The target is an ArnR1-like winged helix-turn-helix domain-containing protein from Spirosoma, and the sequence here may be just one domain of it. The binding site spans helices, strands and loops, mixing acidic side chains with hydrophobic ones.

Target sequence: MIITFAQYCILTATYNGATASEVQCKTTLNPLMINFYLNELLKSGFVMIVEQKNTEPLRYEVSELGLIYIEDYERANPELVIRRATYEAGKQ

Starting antibody Fv: VH: EVQLVESGGDLVKPGGSLKLSCAASGFTFSDSSMSWVRQTPDKRLEWVATITSLRSRTYYPDTVKGRFTISRDNAKNTLYLQMSSLKSEDTAMYYCTRRVIETDHNYRPMDYWGQGTSVTVSS VL: NIMMTQSPSSLAVSAGEKVTMNCKSSQSLVQGYYGNNRLAWYQQKPGQSPKLLIYWASTRESGVPDRFTGSGSGTDFTLTISSVQTEDLAVYYCHQSYNERHLTFGGGTKLEIK

This is the structural model for those sequences.
Amino acid sequence: MIITFAQYCILTATYNGATASEVQCKTTLNPLMINFYLNELLKSGFVMIVEQKNTEPLRYEVSELGLIYIEDYERANPELVIRRATYEAGKQ
Amino acid sequence: EVQLVESGGDLVKPGGSLKLSCAASGFTFSDSSMSWVRQTPDKRLEWVATITSLRSRTYYPDTVKGRFTISRDNAKNTLYLQMSSLKSEDTAMYYCTRRVIETDHNYRPMDYWGQGTSVTVSS
Amino acid sequence: NIMMTQSPSSLAVSAGEKVTMNCKSSQSLVQGYYGNNRLAWYQQKPGQSPKLLIYWASTRESGVPDRFTGSGSGTDFTLTISSVQTEDLAVYYCHQSYNERHLTFGGGTKLEIK
């Protein structure tokens, strides 16, 4: 199974946990569709819920399965791997 | 043949520290997520730590978080559990387990367990 | 966290009899593209480590006799042994792997042979 670019963006945005609002800020995706995408990824087991308190927004984190699909997507799109490595190095 | 051999279990006093090891063979260790599961004297099974194959993410229940540290050395095919601030409630048989993420969409559960190493925390 | 409740806590049967034991989870364990239940059954014989019997609620692990049958979906699961043998003396545990951040086990069902 091959994930879409939208799914890839959301999965990478949730590496260290993110709320739907944080995913919206980290991606260029249609903000009206963010909750739909997150719910579909949750059902598929590609993301998981980290915290579930009644008064706090849900936080999503990419699952171990989701990490496999990120790696497969990046393997098929090596230009993304180069840009990510550059971004990560710049943060340090 | 898959093998998991735990070692390092001992008798320790409350507040003490202990490091458990698990030597793995017969499979590609770096491709597997690894866990420690303990069995208390009342025969209950309690998960105590996981380290994933990808990104080496670690997870712990609140009962051991901050006291236990799981780690792995893929070059030595060895899993570790560093335990500190030990309590009598930590008395258990400690098992090393593996899980392989199989196929596009399916996790398999822990499919191999070692023989365990015994930890006793007593005055 | 997902609570796993097993019943009964123990039972005793004669060899050749049918045994049924139950496991309930506090939430649905259905997950993924294929809709598999993230539920496993383990067998622990005296003096041994746990051994995987059933995964995805109903799939037997390799080498497991076909007298062991897993069934159920969602929150209610059953392990059935169609004709119990003396070597089936063990404690049986259910286990959920739906939440990879917090794995849990049922309390176990002890099976004794009269």
């Amino acid at each position: 199974m091959i994930i879409t670019f939208a799914q890839y963006c959301i999965l990478t945005a949730t590496y260290n946990g993110a709320t739907a609002s944080e995913v919206q800020c980290k991606t260029t995706l249609n903000p009206l569709m963010i909750n739909f995408y997150l719910n579909e990824l949750l059902k598929s087991g590609f993301v998981m819920i980290v915290e579930q308190k009644n008064t706090e927004p849900l936080r999503y984190e990419v699952s171990e399965l989701g990490l496999i699909y990120i790696e497969d997507y990046e393997r098929a799109n090596p230009e993304l791997v180069i840009r990510r490595a550059t971004y990560e190095a710049g943060k340090q | 043949e898959v093998q998991l051999v735990e070692s390092g279990g001992d008798l320790v006093k409350p507040g003490g520290s202990l490091k458990l090891s698990c030597a793995a063979s017969g499979f590609t260790f770096s491709d597997s997520s690894m866990s420690w599961v303990r069995q208390t004297p009342d025969k209950r099974l309690e998960w105590v730590a996981t380290i994933t194959s990808l990104r080496s993410r670690t997870y712990y229940p609140d009962t051991v978080k901050g006291r236990f540290t799981i780690s792995r050395d893929n070059a030595k095919n060895t899993l570790y559990l560093q335990m500190s601030s030990l309590k009598s409630e930590d008395t258990a048989m400690y098992y090393c387990t593996r899980r392989v993420i199989e196929t596009d969409h399916n996790y398999r559960p822990m499919d191999y367990w070692g023989q365990g190493t015994s930890v006793t925390v007593s005055s | 966290n997902i609570m796993m409740t097993q019943s009964p806590s123990s039972l005793a049967v004669s060899a050749g009899e049918k045994v049924t034991m139950n496991c309930k989870s506090s939430q649905s364990l259905v997950q993924g593209y294929y809709g598999n239940n993230r539920l496993a059954w383990y067998q622990q014989k005296p003096g041994q480590s746990p051994k995987l019997l059933i995964y995805w609620a109903s799939t037997r692990e390799s080498g497991v006799p076909d007298r062991f049958t897993g069934s159920g979906s969602g929150t209610d699961f059953t392990l059935t042994i169609s004709s119990v043998q003396t070597e089936d003396l063990a404690v049986y545990y259910c286990h959920q792997s739906y939440n990879e951040r917090h794995l849990t086990f049922g309390g176990g069902t002890k099976l004794e042979i009269k």

H: and L: mark the antibody's heavy and light chains, each numbered sequentially, and unprefixed residues belong to the target. All structures and binding outcomes here are computed, and none has been measured. Each variant is compared with its parent, the best design so far.

## Two shorter side chains

Does H:I101V with L:R101A weaken or strengthen binding? It is predicted to strengthen it. In CDR-H3, H:Val101 rests against Glu64 and Ile68, as isoleucine did. In CDR-L3, L:Ala101 keeps arginine's packing on Met48 and Val50 but loses its salt bridge to Glu61. Meanwhile, H:Tyr59 gains contact with Glu61 and the H:Ser53 backbone hydrogen-bonds to Glu64. Shorter side chains may let CDR-H2 settle in, though neither replacement can be credited alone. This variant becomes the parent.

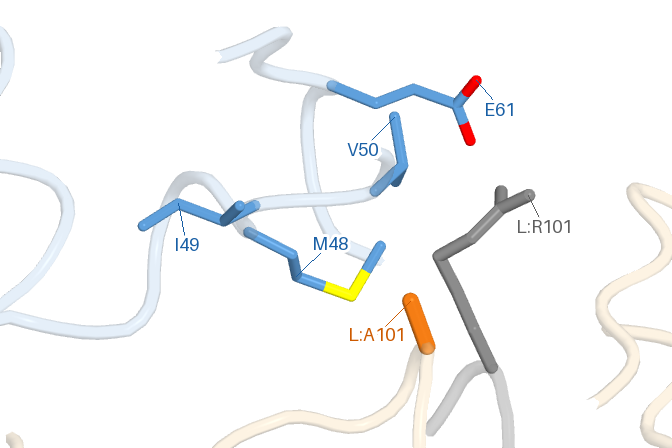
L:R101A beside Met48, Val50 and Glu61, with the old side chain gray, the new one orange and target residues blue. Here and below, any dashes link polar atoms that lie close in one sampled model; the text goes by what most predictions agree on, which may be fewer bonds.

## Glycine and asparagine in CDR-H2

Is binding tighter, looser or the same with H:R55G and H:Y59N? Much looser, the prediction says. Glycine gives up H:Arg55's salt bridge to Glu88. H:Tyr59 lies across Met48, Val50 and Glu61 and hydrogen-bonds to the last, whereas the smaller asparagine only grazes Val50 and Glu61. Either loss could matter.

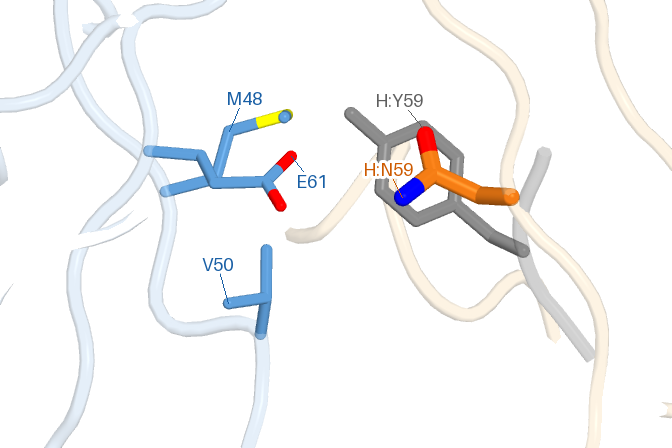
H:Y59N near Met48, Val50 and Glu61.

## Serine at heavy 57

Is H:R57S harmful or helpful? Neither, apparently, in the model. Serine loses a salt bridge to Glu61 and a hydrogen bond to the Tyr15 backbone. Nearby H:Arg55 leaves Glu88 and takes over the Tyr15 bond, which may compensate. The parent stays.

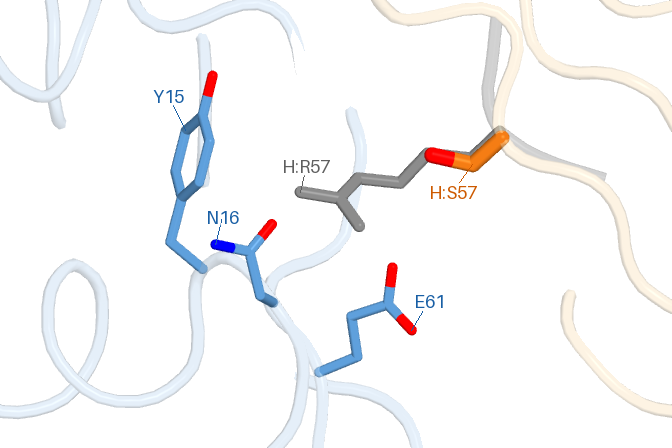
H:R57S near Tyr15, Asn16 and Glu61.

## Changes in three loops

What is the expected effect of H:R57S, H:H105R and L:Y33I together? They are expected to enhance binding. The pose shifts, and where H:His105 touched Met1 and Phe46, H:Arg105 lies along Ile68 and Tyr69 and forms a salt bridge with Asp72. Arginine suits such a spot, with a long stem for packing and a positive tip.

L:Ile33 keeps tyrosine's contact with Met1. Since H:R57S alone changed little, the gain probably involves one or both of the other replacements. All three carry forward.

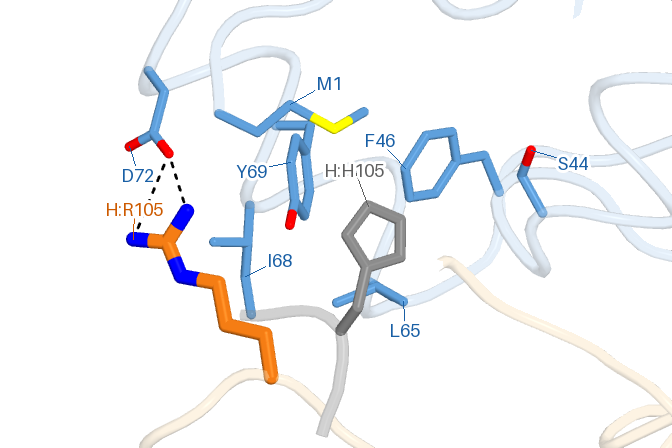
H:H105R among Met1, Phe46, Ile68, Tyr69 and Asp72.

## Methionine at heavy 54

How does H:L54M affect the bound state? Its predicted stability is about the same. Like leucine, methionine packs against Glu64, Leu67 and Ile68 and keeps the backbone hydrogen bond to Glu64. Either hydrophobic side chain seems to serve, and leucine stays.

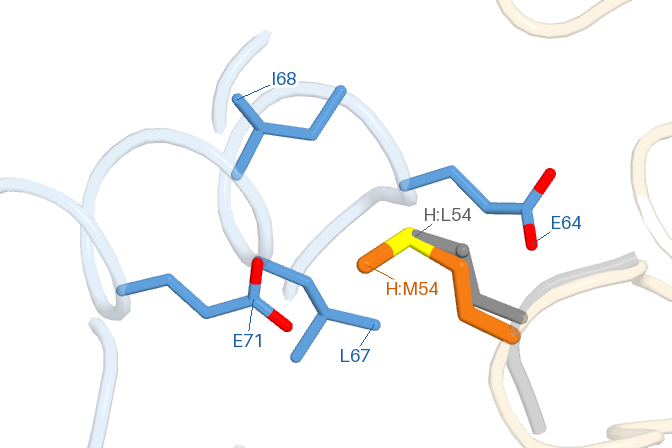
H:L54M beside Glu64, Leu67 and Ile68.

## Alanine at light 100

Does L:E100A weaken or strengthen binding? It is predicted to weaken it sharply, leaving no reliable pose. L:Glu100 only brushes Met48 in the parent, so its target contacts don't explain the result.

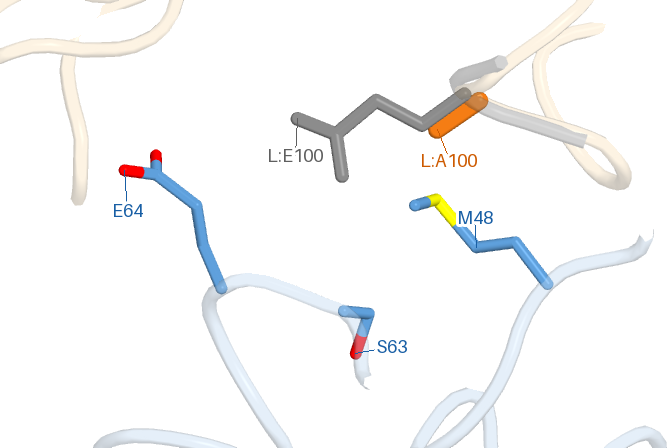
L:E100A near Met48, Ser63 and Glu64, with the variant laid onto the parent's pose.

## A pair of heavy-chain positions

Tighter, looser or the same with H:Y59M and H:R99N? Far looser, by prediction, and the model cannot place the antibody with confidence. Methionine lacks the ring and hydroxyl that H:Tyr59 offers Met48, Val50 and Glu61. H:Arg99 has no consistent target contact in the parent, though replacing it could disturb CDR-H3.

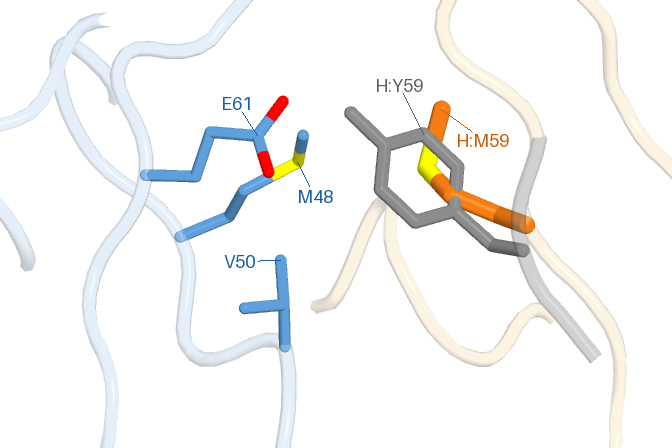
H:Y59M near Met48, Val50 and Glu61.

## Three heavy-chain replacements

Is combining H:S57G, H:Y59N and H:R105K harmful or helpful? Very harmful, apparently, with no trustworthy pose predicted. H:Ser57 makes only glancing contacts, but the variant also removes H:Tyr59's ring and changes the side chain paired with Asp72. Lysine keeps the positive charge, and its own effect cannot be separated from the others.

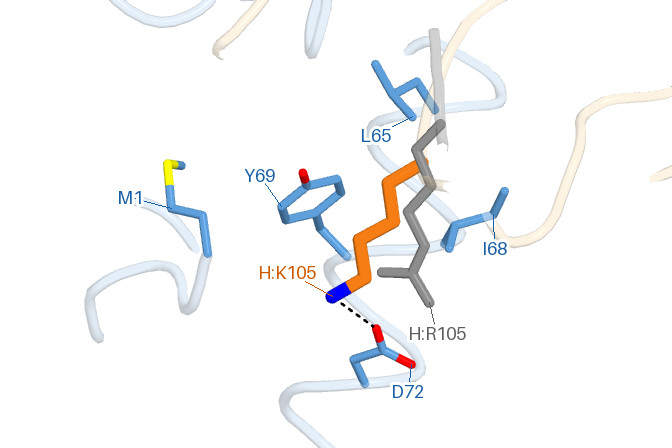
H:R105K near Ile68, Tyr69 and Asp72.

## Histidine at heavy 107

What should we expect from H:Y107H? It is expected to improve binding. H:Tyr107 packs against Leu65 and hydrogen-bonds to its backbone, while the smaller histidine makes no lasting target contact. The contacts offer no explanation for the gain. This variant is the new parent.

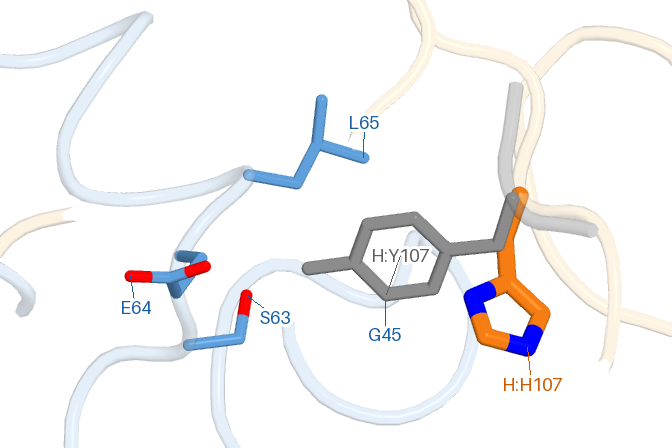
H:Y107H near Gly45, Glu64 and Leu65.

## Two larger side chains

What do H:S53Q and L:N99F do to the bound state? They strongly destabilise it in the model. The H:Ser53 backbone bond to Glu64 disappears, as does L:Asn99's hydrogen bond to the Ile49 backbone, and neither new residue finds a steady partner. The pose shifts, and H:Tyr59 leaves Met48 and Val50. Extra bulk at either position may be responsible.

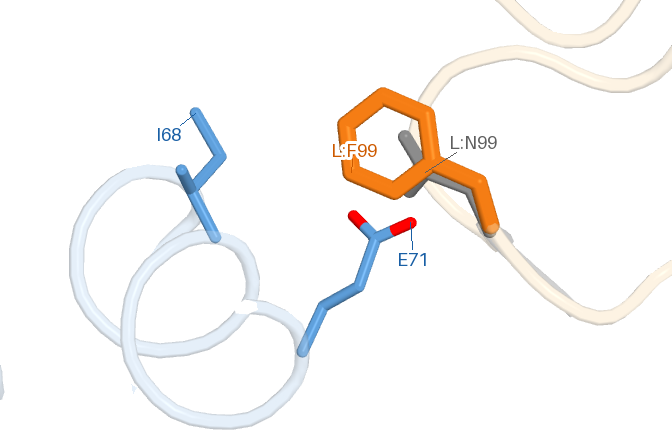
L:N99F near Ile68 and Glu71, with the parent binder laid onto the new pose.

## Glycine and histidine

Does H:S53G with L:Y98H weaken or strengthen binding? Predicted binding is much weaker, and the pose becomes uncertain. Glycine could still make H:Ser53's backbone bond to Glu64, but its flexibility may loosen the loop. L:Tyr98 only skims Leu42 and Lys43, so the contacts leave the cause open.

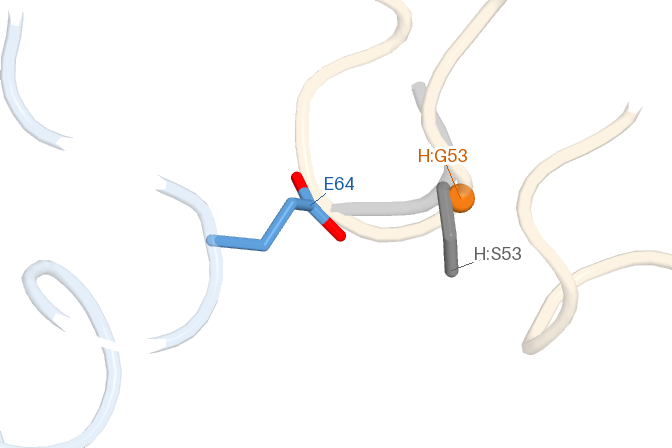
H:S53G beside Glu64.

## Aspartate at heavy 59

Is binding tighter, looser or the same with H:Y59D? Far looser, the model suggests, with no dependable pose. This replacement isolates position 59. Aspartate removes the ring covering Met48 and Val50 and puts a negative charge near Glu61. Repulsion may contribute, but lost packing and hydrogen bonding would also fit the asparagine and methionine variants.

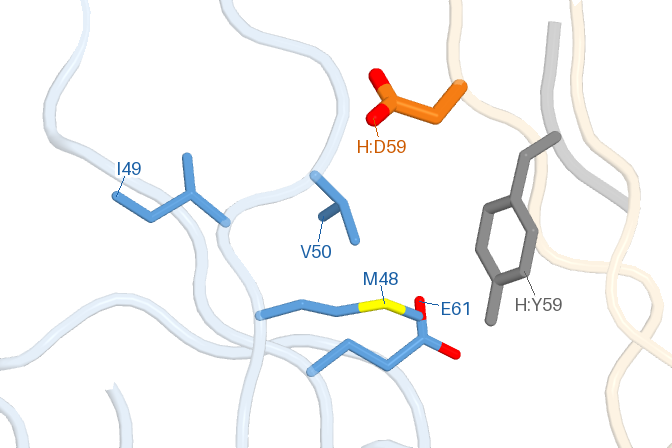
H:Y59D near Met48, Val50 and Glu61.

## Hydrophobic residues in CDR-H2

Are H:R55M and H:Y59L harmful or helpful? Apparently very harmful, as no convincing pose is predicted. In this parent, H:Arg55 forms a salt bridge with Glu61, hydrogen-bonds to the Tyr15 backbone and packs against Tyr15, Leu67 and Tyr87. Methionine and leucine can offer packing, but neither can reproduce the polar bonds to Glu61.

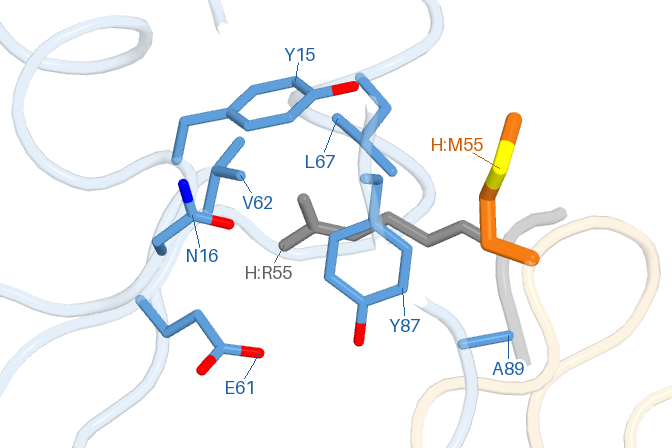
H:R55M near Tyr15, Glu61, Leu67 and Tyr87, with the variant laid onto the parent's pose.

## Lysine and threonine

What is the expected effect of H:L54K with L:G32T? Binding is expected to diminish greatly. H:Lys54 keeps leucine's contacts and adds a salt bridge to Glu71. L:Thr32 keeps glycine's backbone bond to Lys43 and adds hydrogen bonds to the Lys43 and Ser44 backbones. However, H:Ser53 loses its bond to Glu64, and L:Gln31 its bond to the Leu42 backbone. The new contacts may come at the cost of loop fit.

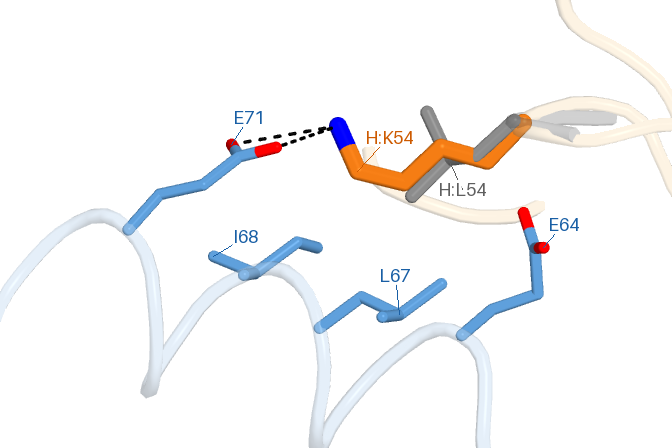
H:L54K beside Glu64, Leu67, Ile68 and Glu71.

## Phenylalanine and leucine

How do H:S56F and L:E100L affect the bound state? It is predicted to be greatly destabilised. H:Ser56 touches Ala89 and L:Glu100 grazes Met48, but neither hydrophobic substitute holds a target contact. The pose shifts and H:Leu54 loses Ile68. Given the alanine result, losing L:Glu100 might be enough on its own.

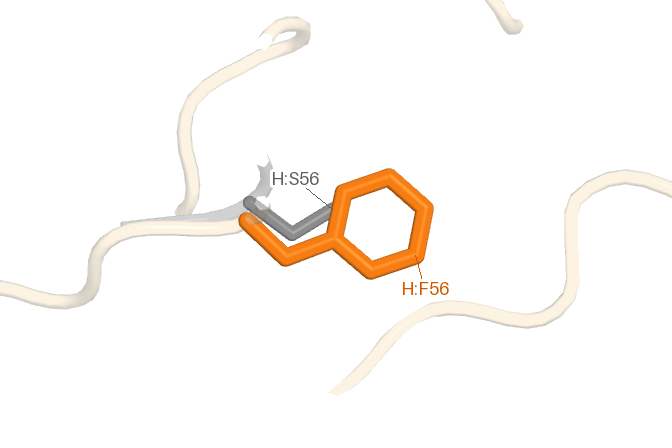
H:S56F with the parent binder laid onto the new pose, and no target residue close enough to draw.

## What this target wants

The best design is the H:Y107H variant, which also carries H:R57S, H:I101V, H:H105R, L:Y33I and L:R101A. It has a confidently modelled interface and is predicted to bind far better than the start.

Final sequence: VH: EVQLVESGGDLVKPGGSLKLSCAASGFTFSDSSMSWVRQTPDKRLEWVATITSLRSSTYYPDTVKGRFTISRDNAKNTLYLQMSSLKSEDTAMYYCTRRVVETDRNHRPMDYWGQGTSVTVSS VL: NIMMTQSPSSLAVSAGEKVTMNCKSSQSLVQGIYGNNRLAWYQQKPGQSPKLLIYWASTRESGVPDRFTGSGSGTDFTLTISSVQTEDLAVYYCHQSYNEAHLTFGGGTKLEIK

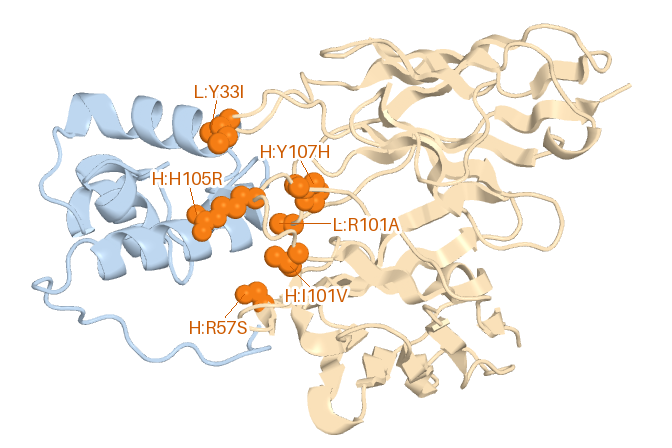
The final complex, with the target pale blue, the binder pale orange and side chains that differ from the start as orange spheres.

The predictions favor an interface centred on CDR-H2. Keep H:Tyr59 over Met48 and Val50, where it shares Glu61 with H:Arg55. H:Thr52 and the backbones of H:Ser53 and H:Leu54 hydrogen-bond to Glu64, while leucine or methionine at heavy 54 covers Leu67 and Ile68.

Around that core, the favored design reaches Asp72 with H:Arg105, sets a small L:Ala101 against Met48 and Val50, and bonds to the target's backbone through L:Gln31, L:Gly32 and L:Asn99. Histidine is preferred to tyrosine at heavy 107.

The predictions argue against replacing H:Tyr59 or L:Glu100, despite the latter's slight contact. Bulk at heavy 53 or 56 and at light 32 or 99 is also suspect, though each was tried only alongside another replacement. Extra contacts are no guarantee of better predicted binding when existing hydrogen bonds are lost along the way.